Antibody Fv variants against an Epsilonproteobacteria peptidase S24/S26A/S26B/S26C domain-containing protein

Target sequence: MDFEKIIEKIKDIISNEIGDRKVLNKDVANALNLTPENLSILKKRNKIPFKEIAFFCAKRKISINWLLFDQTIDSIADETEKFSQIRYFKDINASAGGGAINFDENYEILYIDKKIIDKNLDAINVIGDSMEPTLKDGNIIFIDRNDKNIINGGIFVISTNAGVFVKRLNLKSNGEIEIISDNSIYPKERVKPEEINVIGKVVGKLEI

Starting Fv: VH: QITLKESGPTLVKPTQTLTLTCTVSGFSVASYNIHWIRQPPGKALEWLGVIRANGKTSYNAAFMSRLTITKDNSKNQVVLTMNNMDPVDTATYYCARSEIMSSYFDYWGQGTLVTVSS VL: DIQMTQSPSSLSASVGDRVTITCKASQDISFLLAWYQQKPGKAPKLLIYDAKWRDTGVPDRFSGSGYGTDFTFTISSLQPEDIATYFCQQYKSSPLTFGQGTKLEIK

Structure prediction before any mutation:
Amino acid sequence: MDFEKIIEKIKDIISNEIGDRKVLNKDVANALNLTPENLSILKKRNKIPFKEIAFFCAKRKISINWLLFDQTIDSIADETEKFSQIRYFKDINASAGGGAINFDENYEILYIDKKIIDKNLDAINVIGDSMEPTLKDGNIIFIDRNDKNIINGGIFVISTNAGVFVKRLNLKSNGEIEIISDNSIYPKERVKPEEINVIGKVVGKLEI
Amino acid sequence: QITLKESGPTLVKPTQTLTLTCTVSGFSVASYNIHWIRQPPGKALEWLGVIRANGKTSYNAAFMSRLTITKDNSKNQVVLTMNNMDPVDTATYYCARSEIMSSYFDYWGQGTLVTVSS
Amino acid sequence: DIQMTQSPSSLSASVGDRVTITCKASQDISFLLAWYQQKPGKAPKLLIYDAKWRDTGVPDRFSGSGYGTDFTFTISSLQPEDIATYFCQQYKSSPLTFGQGTKLEIK
């Protein structure tokens, strides 16, 4: 793949958004959430920032297959029928190992082809190592907030008085909930149901 | 059982400060967001503001200059303070909870009517 | 601020009827809309969130649909206990705003 060619397509897309001025490299960098310096380095090395390109496409309902490979899909502007909607809370981090949690209601709507994800999901970041090897620091996890029923061995995002965590859960016969870190150096915990809020089930991850 | 209950004065004179306390049971205010919403007689609900699980607040700009929301995690209480009350502030005041990633209200208090008059 | 406009403001129907209430946002709110039931003298109760999902314990005769600016709440077969005022609420942006309510009565 040729990153220069991809940049030219990105310029064409942004040109429709910016209007009557020339698209500069800084405009491309901003659209990809990169510094102009990082964009220049990636361009010189022909190193494609796939994560940033994926978010660029998802925010604009653009097929990544078209952008990267010139493959045609039926519609770029198709809304509810062809795309699932993901609320990405880039400033909310689920701790896998006891990291600090920042809450913010700010989010971006990402549009993902229903052939890939046929659900409206939320997305947050993983911090820490307590769910290794299953989830690693820096993973983005996708949460189905409509699925809060604890199926033993499922991975869930939970909130407690200590913050937001991603853990494996077991519901015990006495009604207590066992909280399991997949990294075995972390001990299991048991809590009463009223001590946690199950936010939703982890149904996928993005690892880069 | 999850409950929220508003307490405080039911009659306030114009220019006075209203203080309402929301006491919750069955969950921790450290794990959920708590909102204040009011309903003037015969009118739509009005959102006043939120205090989040982590203590961060956001206020409706229309009330921002005279509104403060605080909480005490150890008492499981959230406090609304609203300065310079006016008769148009007569309403039923509710506290309600939302999950940390949501802004719809799964549990509400019973509400308390606050009348502002001379 | 995003204005939420409900229609109708009041509605009379018979037990067993299908009831439809609409909510229109003044700007795009995606799927970020909830529906509440408020019985006289009681607090509101959440029925529907994210435009279409029922809260736990809500009977399946209650449903919601819509995206963008136009939203619909439906009771498929009205029951006597469904007498209440119904509100929509958007949570796309601050301030959070509510529809003016629809009062539902039995004929």

The site on this peptidase-domain protein combined basic residues (Arg87, Arg145, Lys148), hydrophobic ones (Phe89, Phe103, Ile199) and polar ones (Asn146, Ser159, Thr160, Asn197). All structures and outcomes were computed rather than measured, with each effect judged by how a structure prediction model scored the interface. Binder residues are marked heavy or light, unmarked ones belong to the target, and numbering is sequential along each chain.

1. Light W53I replaced a CDR-L2 tryptophan that rested against Asn146. The mutant was superior to the start by the score and became the baseline, the running best on which further mutations were made. Isoleucine only grazed Asn146, so the large ring was apparently unnecessary, although the contacts did not explain the gain.

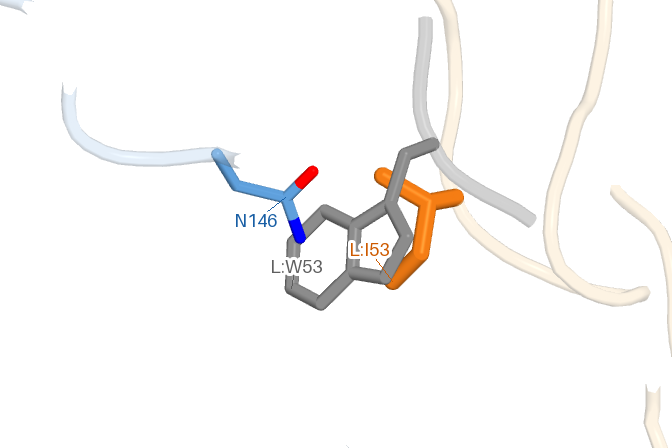
Light W53I beside Asn146, with the old side chain gray, the new one orange and the target blue. In every panel, a dashed line is a polar contact in that particular model; the text follows the consensus of the predictions, so the two can differ.

2. Light I53Q put a polar amide in place of that isoleucine at the edge of Asn146. The score was essentially unchanged, and isoleucine stayed. Glutamine made the same glancing contact, suggesting that polarity mattered little here.

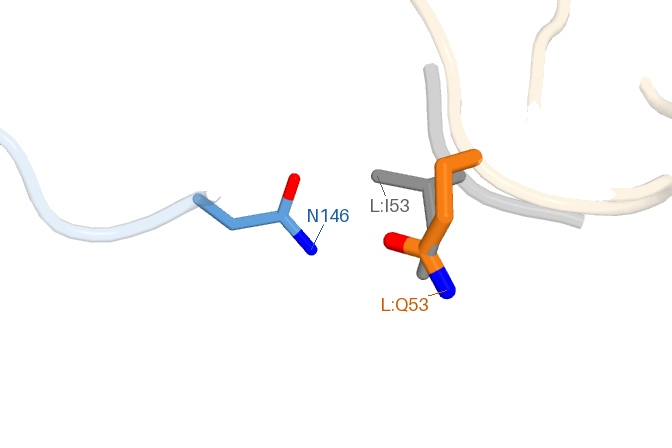
Light I53Q next to Asn146.

3. Heavy S102K changed a CDR-H3 serine that hydrogen-bonded to Arg145. By the score, this mutant was far inferior. It could not be placed reliably on the target, but a plausible cause was repulsion between the added lysine and the positively charged arginine.

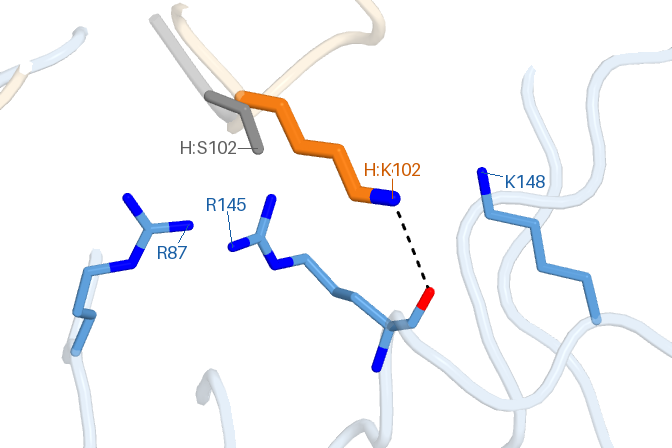
Heavy S102K with Arg87, Arg145 and Lys148.

4. Heavy Y104F removed the hydroxyl from a CDR-H3 tyrosine, another hydrogen-bond partner of Arg145. It scored about level with the baseline and was not kept. Phenylalanine only brushed the arginine, so that hydrogen bond seemed dispensable.

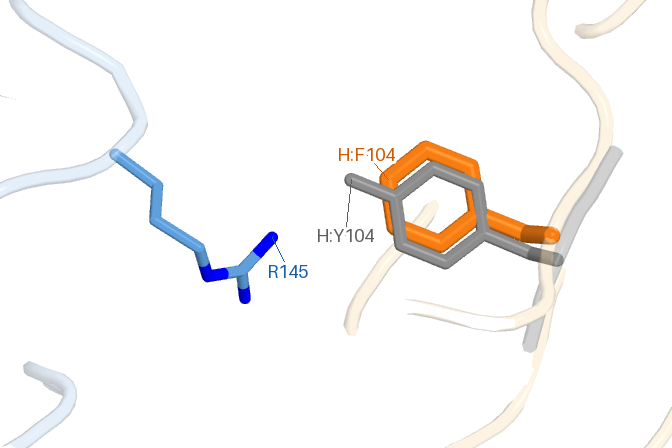
Heavy Y104F next to Arg145.

5. Heavy I100Y/light L32Y enlarged two aliphatic residues: the CDR-H3 isoleucine lay against Phe103, and the CDR-L1 leucine against Arg87 and Tyr107. The pair proved far inferior by the score and gave no dependable pose. Either ring may have crowded the interface, but neither mutation was tested alone.

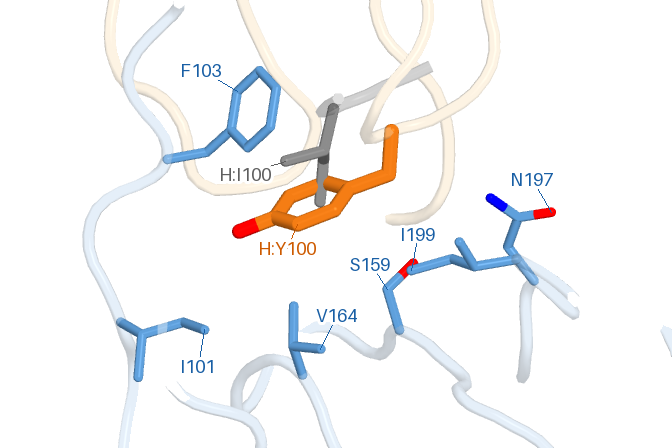
Heavy I100Y among Phe103, Val164 and Ile199.

6. Heavy S102E put an acid in place of the serine bonded to Arg145. The result was comparable to the baseline, which kept serine. Glutamate formed salt bridges with Arg87 and Arg145, but it also sat near the negative Asp122, and light Leu32 lost its packing against Arg87. Those costs probably offset the new ion pairs.

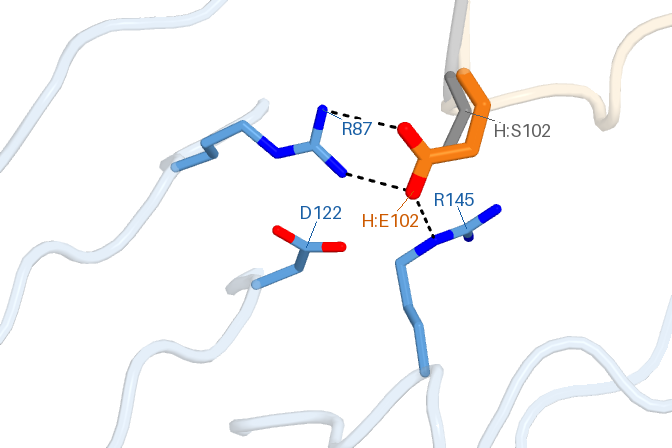
Heavy S102E with Arg87, Asp122 and Arg145.

7. Heavy S31D added a charge in CDR-H1, where serine lightly touched Ser159, Thr160, Asn161 and Asn197. The score rated it inferior. With the pose uncertain, the reason was a guess: a carboxylate is costly to strip of water, and none of those neighbours offered a positive charge in return.

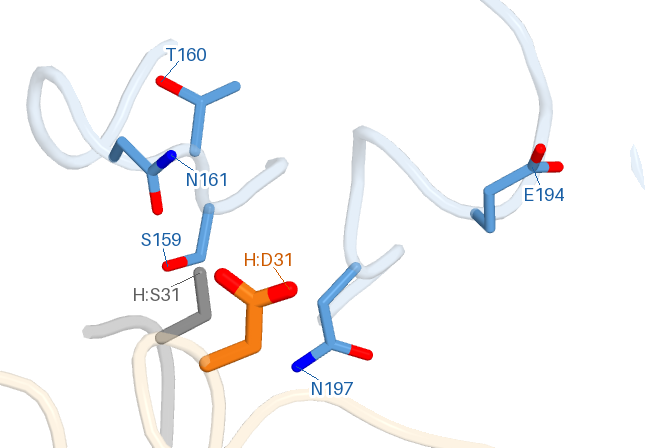
Heavy S31D near Ser159, Thr160, Asn161, Glu194 and Asn197.

8. Light S30R/D50L altered a CDR-L1 serine that skimmed Gln85 and Ile109, along with a CDR-L2 aspartate salt-bridged to Arg145. This mutant came out far inferior by the score. No trustworthy pose emerged. Losing the salt bridge was a likely cause, though the new arginine could also have contributed.

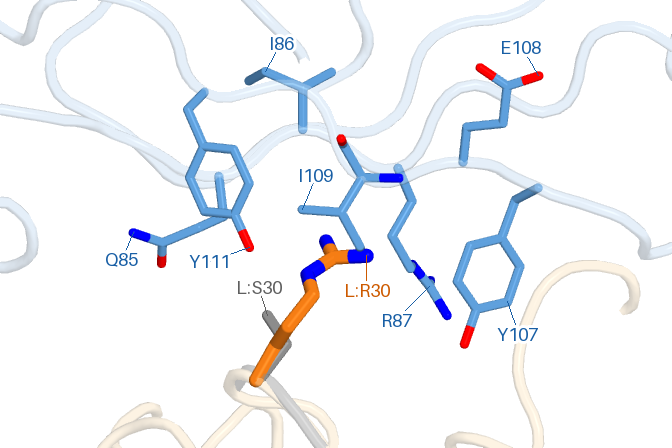
Light S30R, laid onto the baseline pose, near Gln85, Arg87 and Ile109.

9. Heavy E99R/light Y91F changed a CDR-H3 glutamate paired with Lys148 and a CDR-L3 tyrosine in marginal contact with Arg87 and Tyr107. The combination was far inferior to the baseline, and its placement was unreliable. Reversing a charge beside Lys148 looked more disruptive than removing a hydroxyl, but the two effects could not be separated.

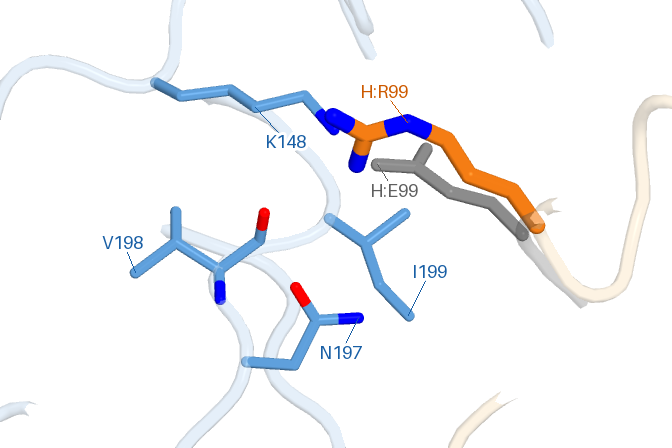
Heavy E99R, laid onto the baseline pose, near Lys148 and Asn197.

10. Heavy A30T/S31V introduced two beta-branched residues into CDR-H1, where alanine leaned on Asn161 and serine sat loosely by Ser159, Thr160, Asn161 and Asn197. Far superior by the score, this mutant became the baseline. Threonine kept the Asn161 contact, while valine nestled against Ser159, Thr160, Ile196 and Asn197. Elsewhere, heavy Met101 reached Ile199 and heavy Ser102 gained a hydrogen bond to Arg87. Fuller packing in CDR-H1 may have helped seat CDR-H3, though the gain belonged to the pair.

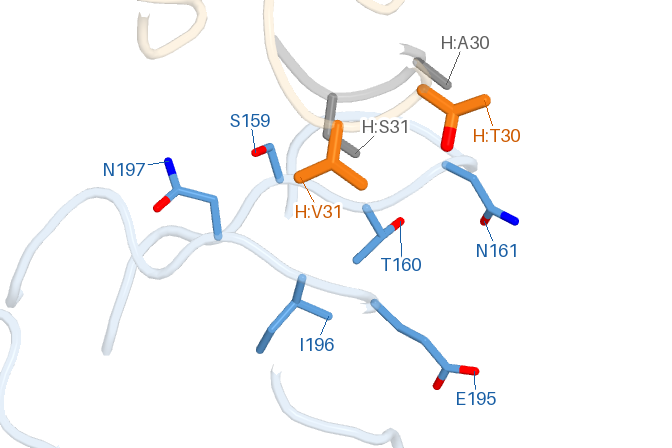
Heavy A30T/S31V with Ser159, Thr160, Asn161, Ile196 and Asn197.

11. Heavy V31R exchanged that closely packed valine for a long, charged side chain. It was inferior by the score. Arginine lay along Ser159, Thr160, Glu195 and Ile196 and hydrogen-bonded to Asn161 and the Glu194 backbone. Heavy Thr30 also bonded to Asn161, and heavy Met101 met Phe103. These additions perhaps failed to repay the lost Asn197 packing and the cost of confining a flexible, charged residue.

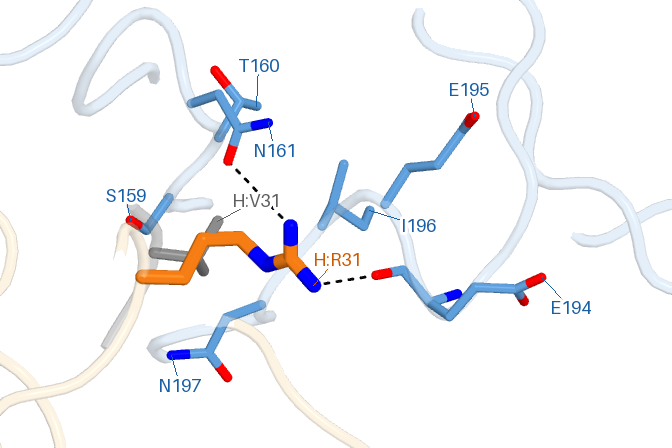
Heavy V31R with Ser159, Asn161, Glu194, Glu195 and Ile196.

12. Heavy M101H replaced a CDR-H3 methionine that fitted against Phe89, Asp122 and Ile199 and bonded to Arg87 through its backbone. The score placed the mutant far below the baseline. Histidine kept the backbone bond and the Ile199 contact but traded Phe89 and Asp122 for Phe103 and Arg145. A rigid, polar ring probably could not fill the space that suited the flexible, hydrophobic methionine.

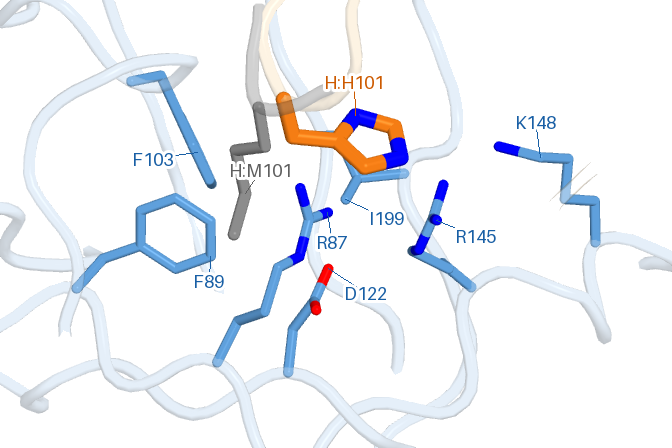
Heavy M101H among Phe89, Phe103, Asp122, Arg145 and Ile199.

13. Heavy N54F placed an aromatic ring in CDR-H2, where asparagine scarcely reached Phe103. There was no real change in score, so asparagine stayed. The ring packed against Phe103, Gly163 and Val164, while heavy Met101 picked up Phe103 and light Tyr49 packed against Asn146. The contacts did not reveal why this extra packing brought no advantage.

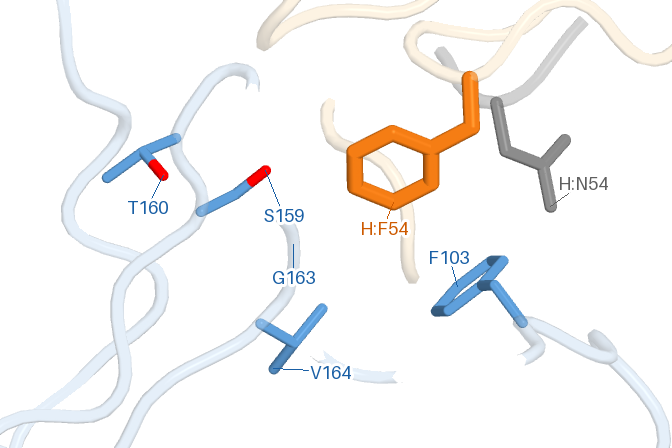
Heavy N54F beside Phe103, Gly163 and Val164.

14. Light I53E made an acid of the isoleucine, which in this baseline rested on Asn146. Mutant and baseline were roughly tied, and isoleucine was retained. Glutamate lay against Asn146 too, consistent with a position that tolerated varied chemistry in side chains smaller than tryptophan.

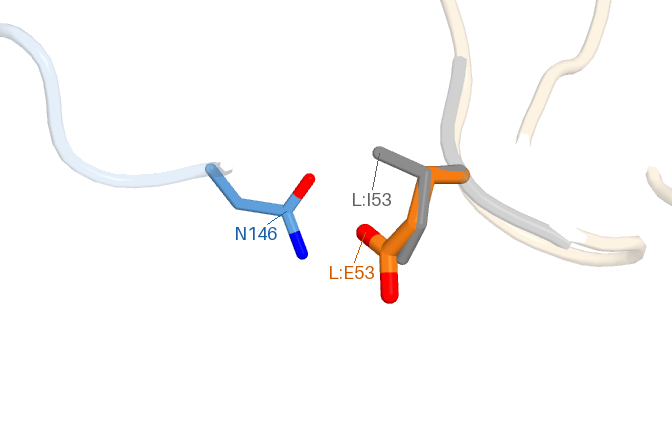
Light I53E next to Asn146.

15. Heavy V31G removed the side chain that contacted Ser159, Thr160, Ile196 and Asn197. By the score, the result was far inferior. Glycine made only a backbone hydrogen bond to Ser159. Heavy Met101 lost Ile199 and heavy Ser102 lost Arg87, although heavy Tyr104 and light Tyr91 gained hydrogen bonds. Since heavy Thr30 was still present, this pointed to the valine as an important support for the interface.

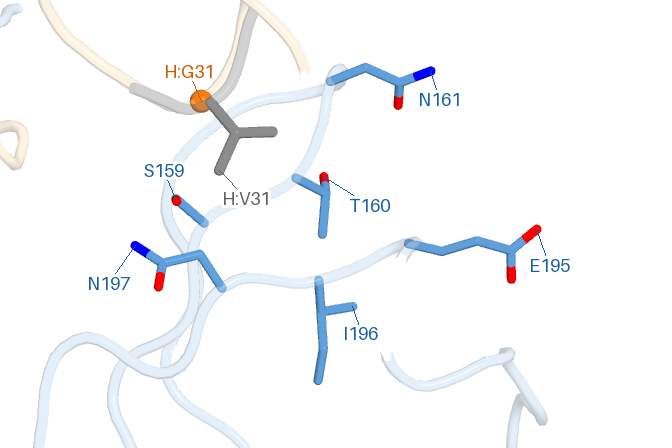
Heavy V31G with Ser159, Thr160, Ile196 and Asn197.

16. Heavy I100V trimmed one carbon from the CDR-H3 isoleucine, which now pressed on Phe103, Ser159 and Ile199. This mutant was superior by the score and was carried forward. Valine only lightly touched those residues and Val164, while heavy Met101 gained packing against Phe103. The smaller side chain may have let the loop settle more comfortably.

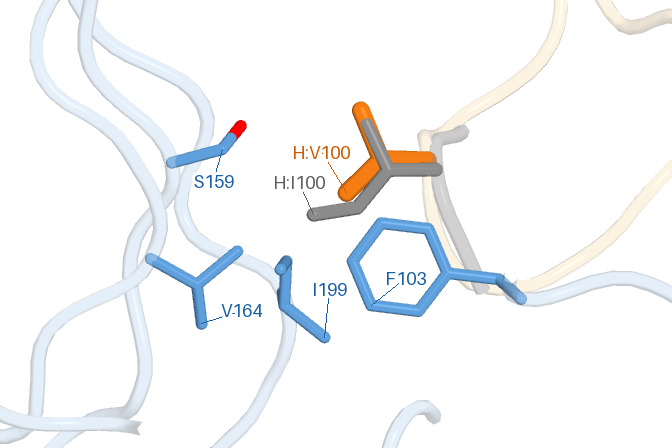
Heavy I100V among Phe103, Ser159, Val164 and Ile199.

17. Light S93N changed a CDR-L3 serine with no consistent target contact. It scored on a par with the baseline and was not adopted. Asparagine found no steady partner either, which probably explained the indifference, even though light Lys92 lost its packing against Tyr107.

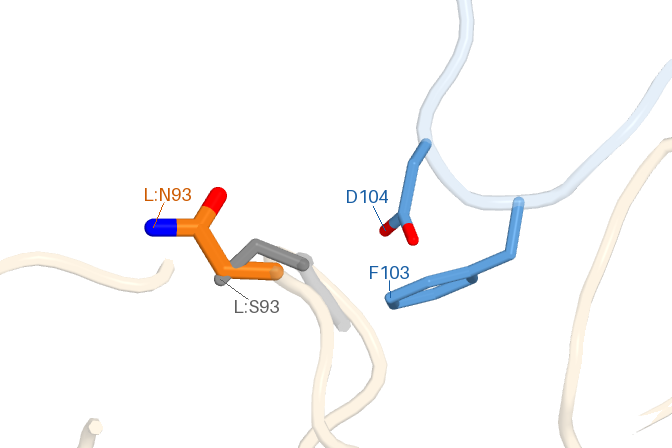
Light S93N with Phe103 and Asp104.

The best design overall was mutant 16, carrying heavy A30T/S31V/I100V and light W53I. It was far superior to the start by the score, and its interface was predicted with confidence.

Final Fv: VH: QITLKESGPTLVKPTQTLTLTCTVSGFSVTVYNIHWIRQPPGKALEWLGVIRANGKTSYNAAFMSRLTITKDNSKNQVVLTMNNMDPVDTATYYCARSEVMSSYFDYWGQGTLVTVSS VL: DIQMTQSPSSLSASVGDRVTITCKASQDISFLLAWYQQKPGKAPKLLIYDAKIRDTGVPDRFSGSGYGTDFTFTISSLQPEDIATYFCQQYKSSPLTFGQGTKLEIK

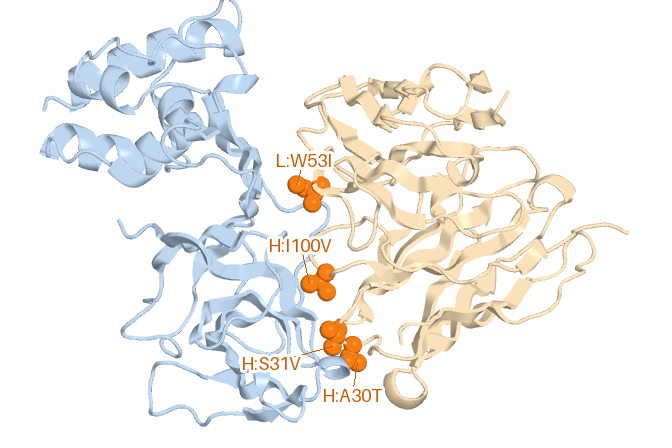
The final complex, with the target pale blue, the binder pale orange and side chains that differ from the start as orange spheres.

For this target, the predictions favored compact hydrophobic packing supported by acids facing the basic residues. The clearest preferences were valine at heavy 31, against Ser159, Thr160, Ile196 and Asn197, and methionine at heavy 101, against Phe89, Phe103 and Ile199. Valine was also preferred to isoleucine at heavy 100. Heavy Glu99 and light Asp50 supplied salt bridges to Lys148 and Arg145 and looked worth keeping, although each was changed only in a double mutant. Heavy 102 accepted serine or glutamate, and light 53 did about equally well with isoleucine, glutamine or glutamate.

The predictions disfavored glycine or the charged residues tried at heavy 31, histidine at heavy 101, lysine at heavy 102, tryptophan at light 53, and paired tyrosines at heavy 100 and light 32. Extra contacts alone were a poor guide, and a side chain's size and charge apparently had to suit all of its neighbours.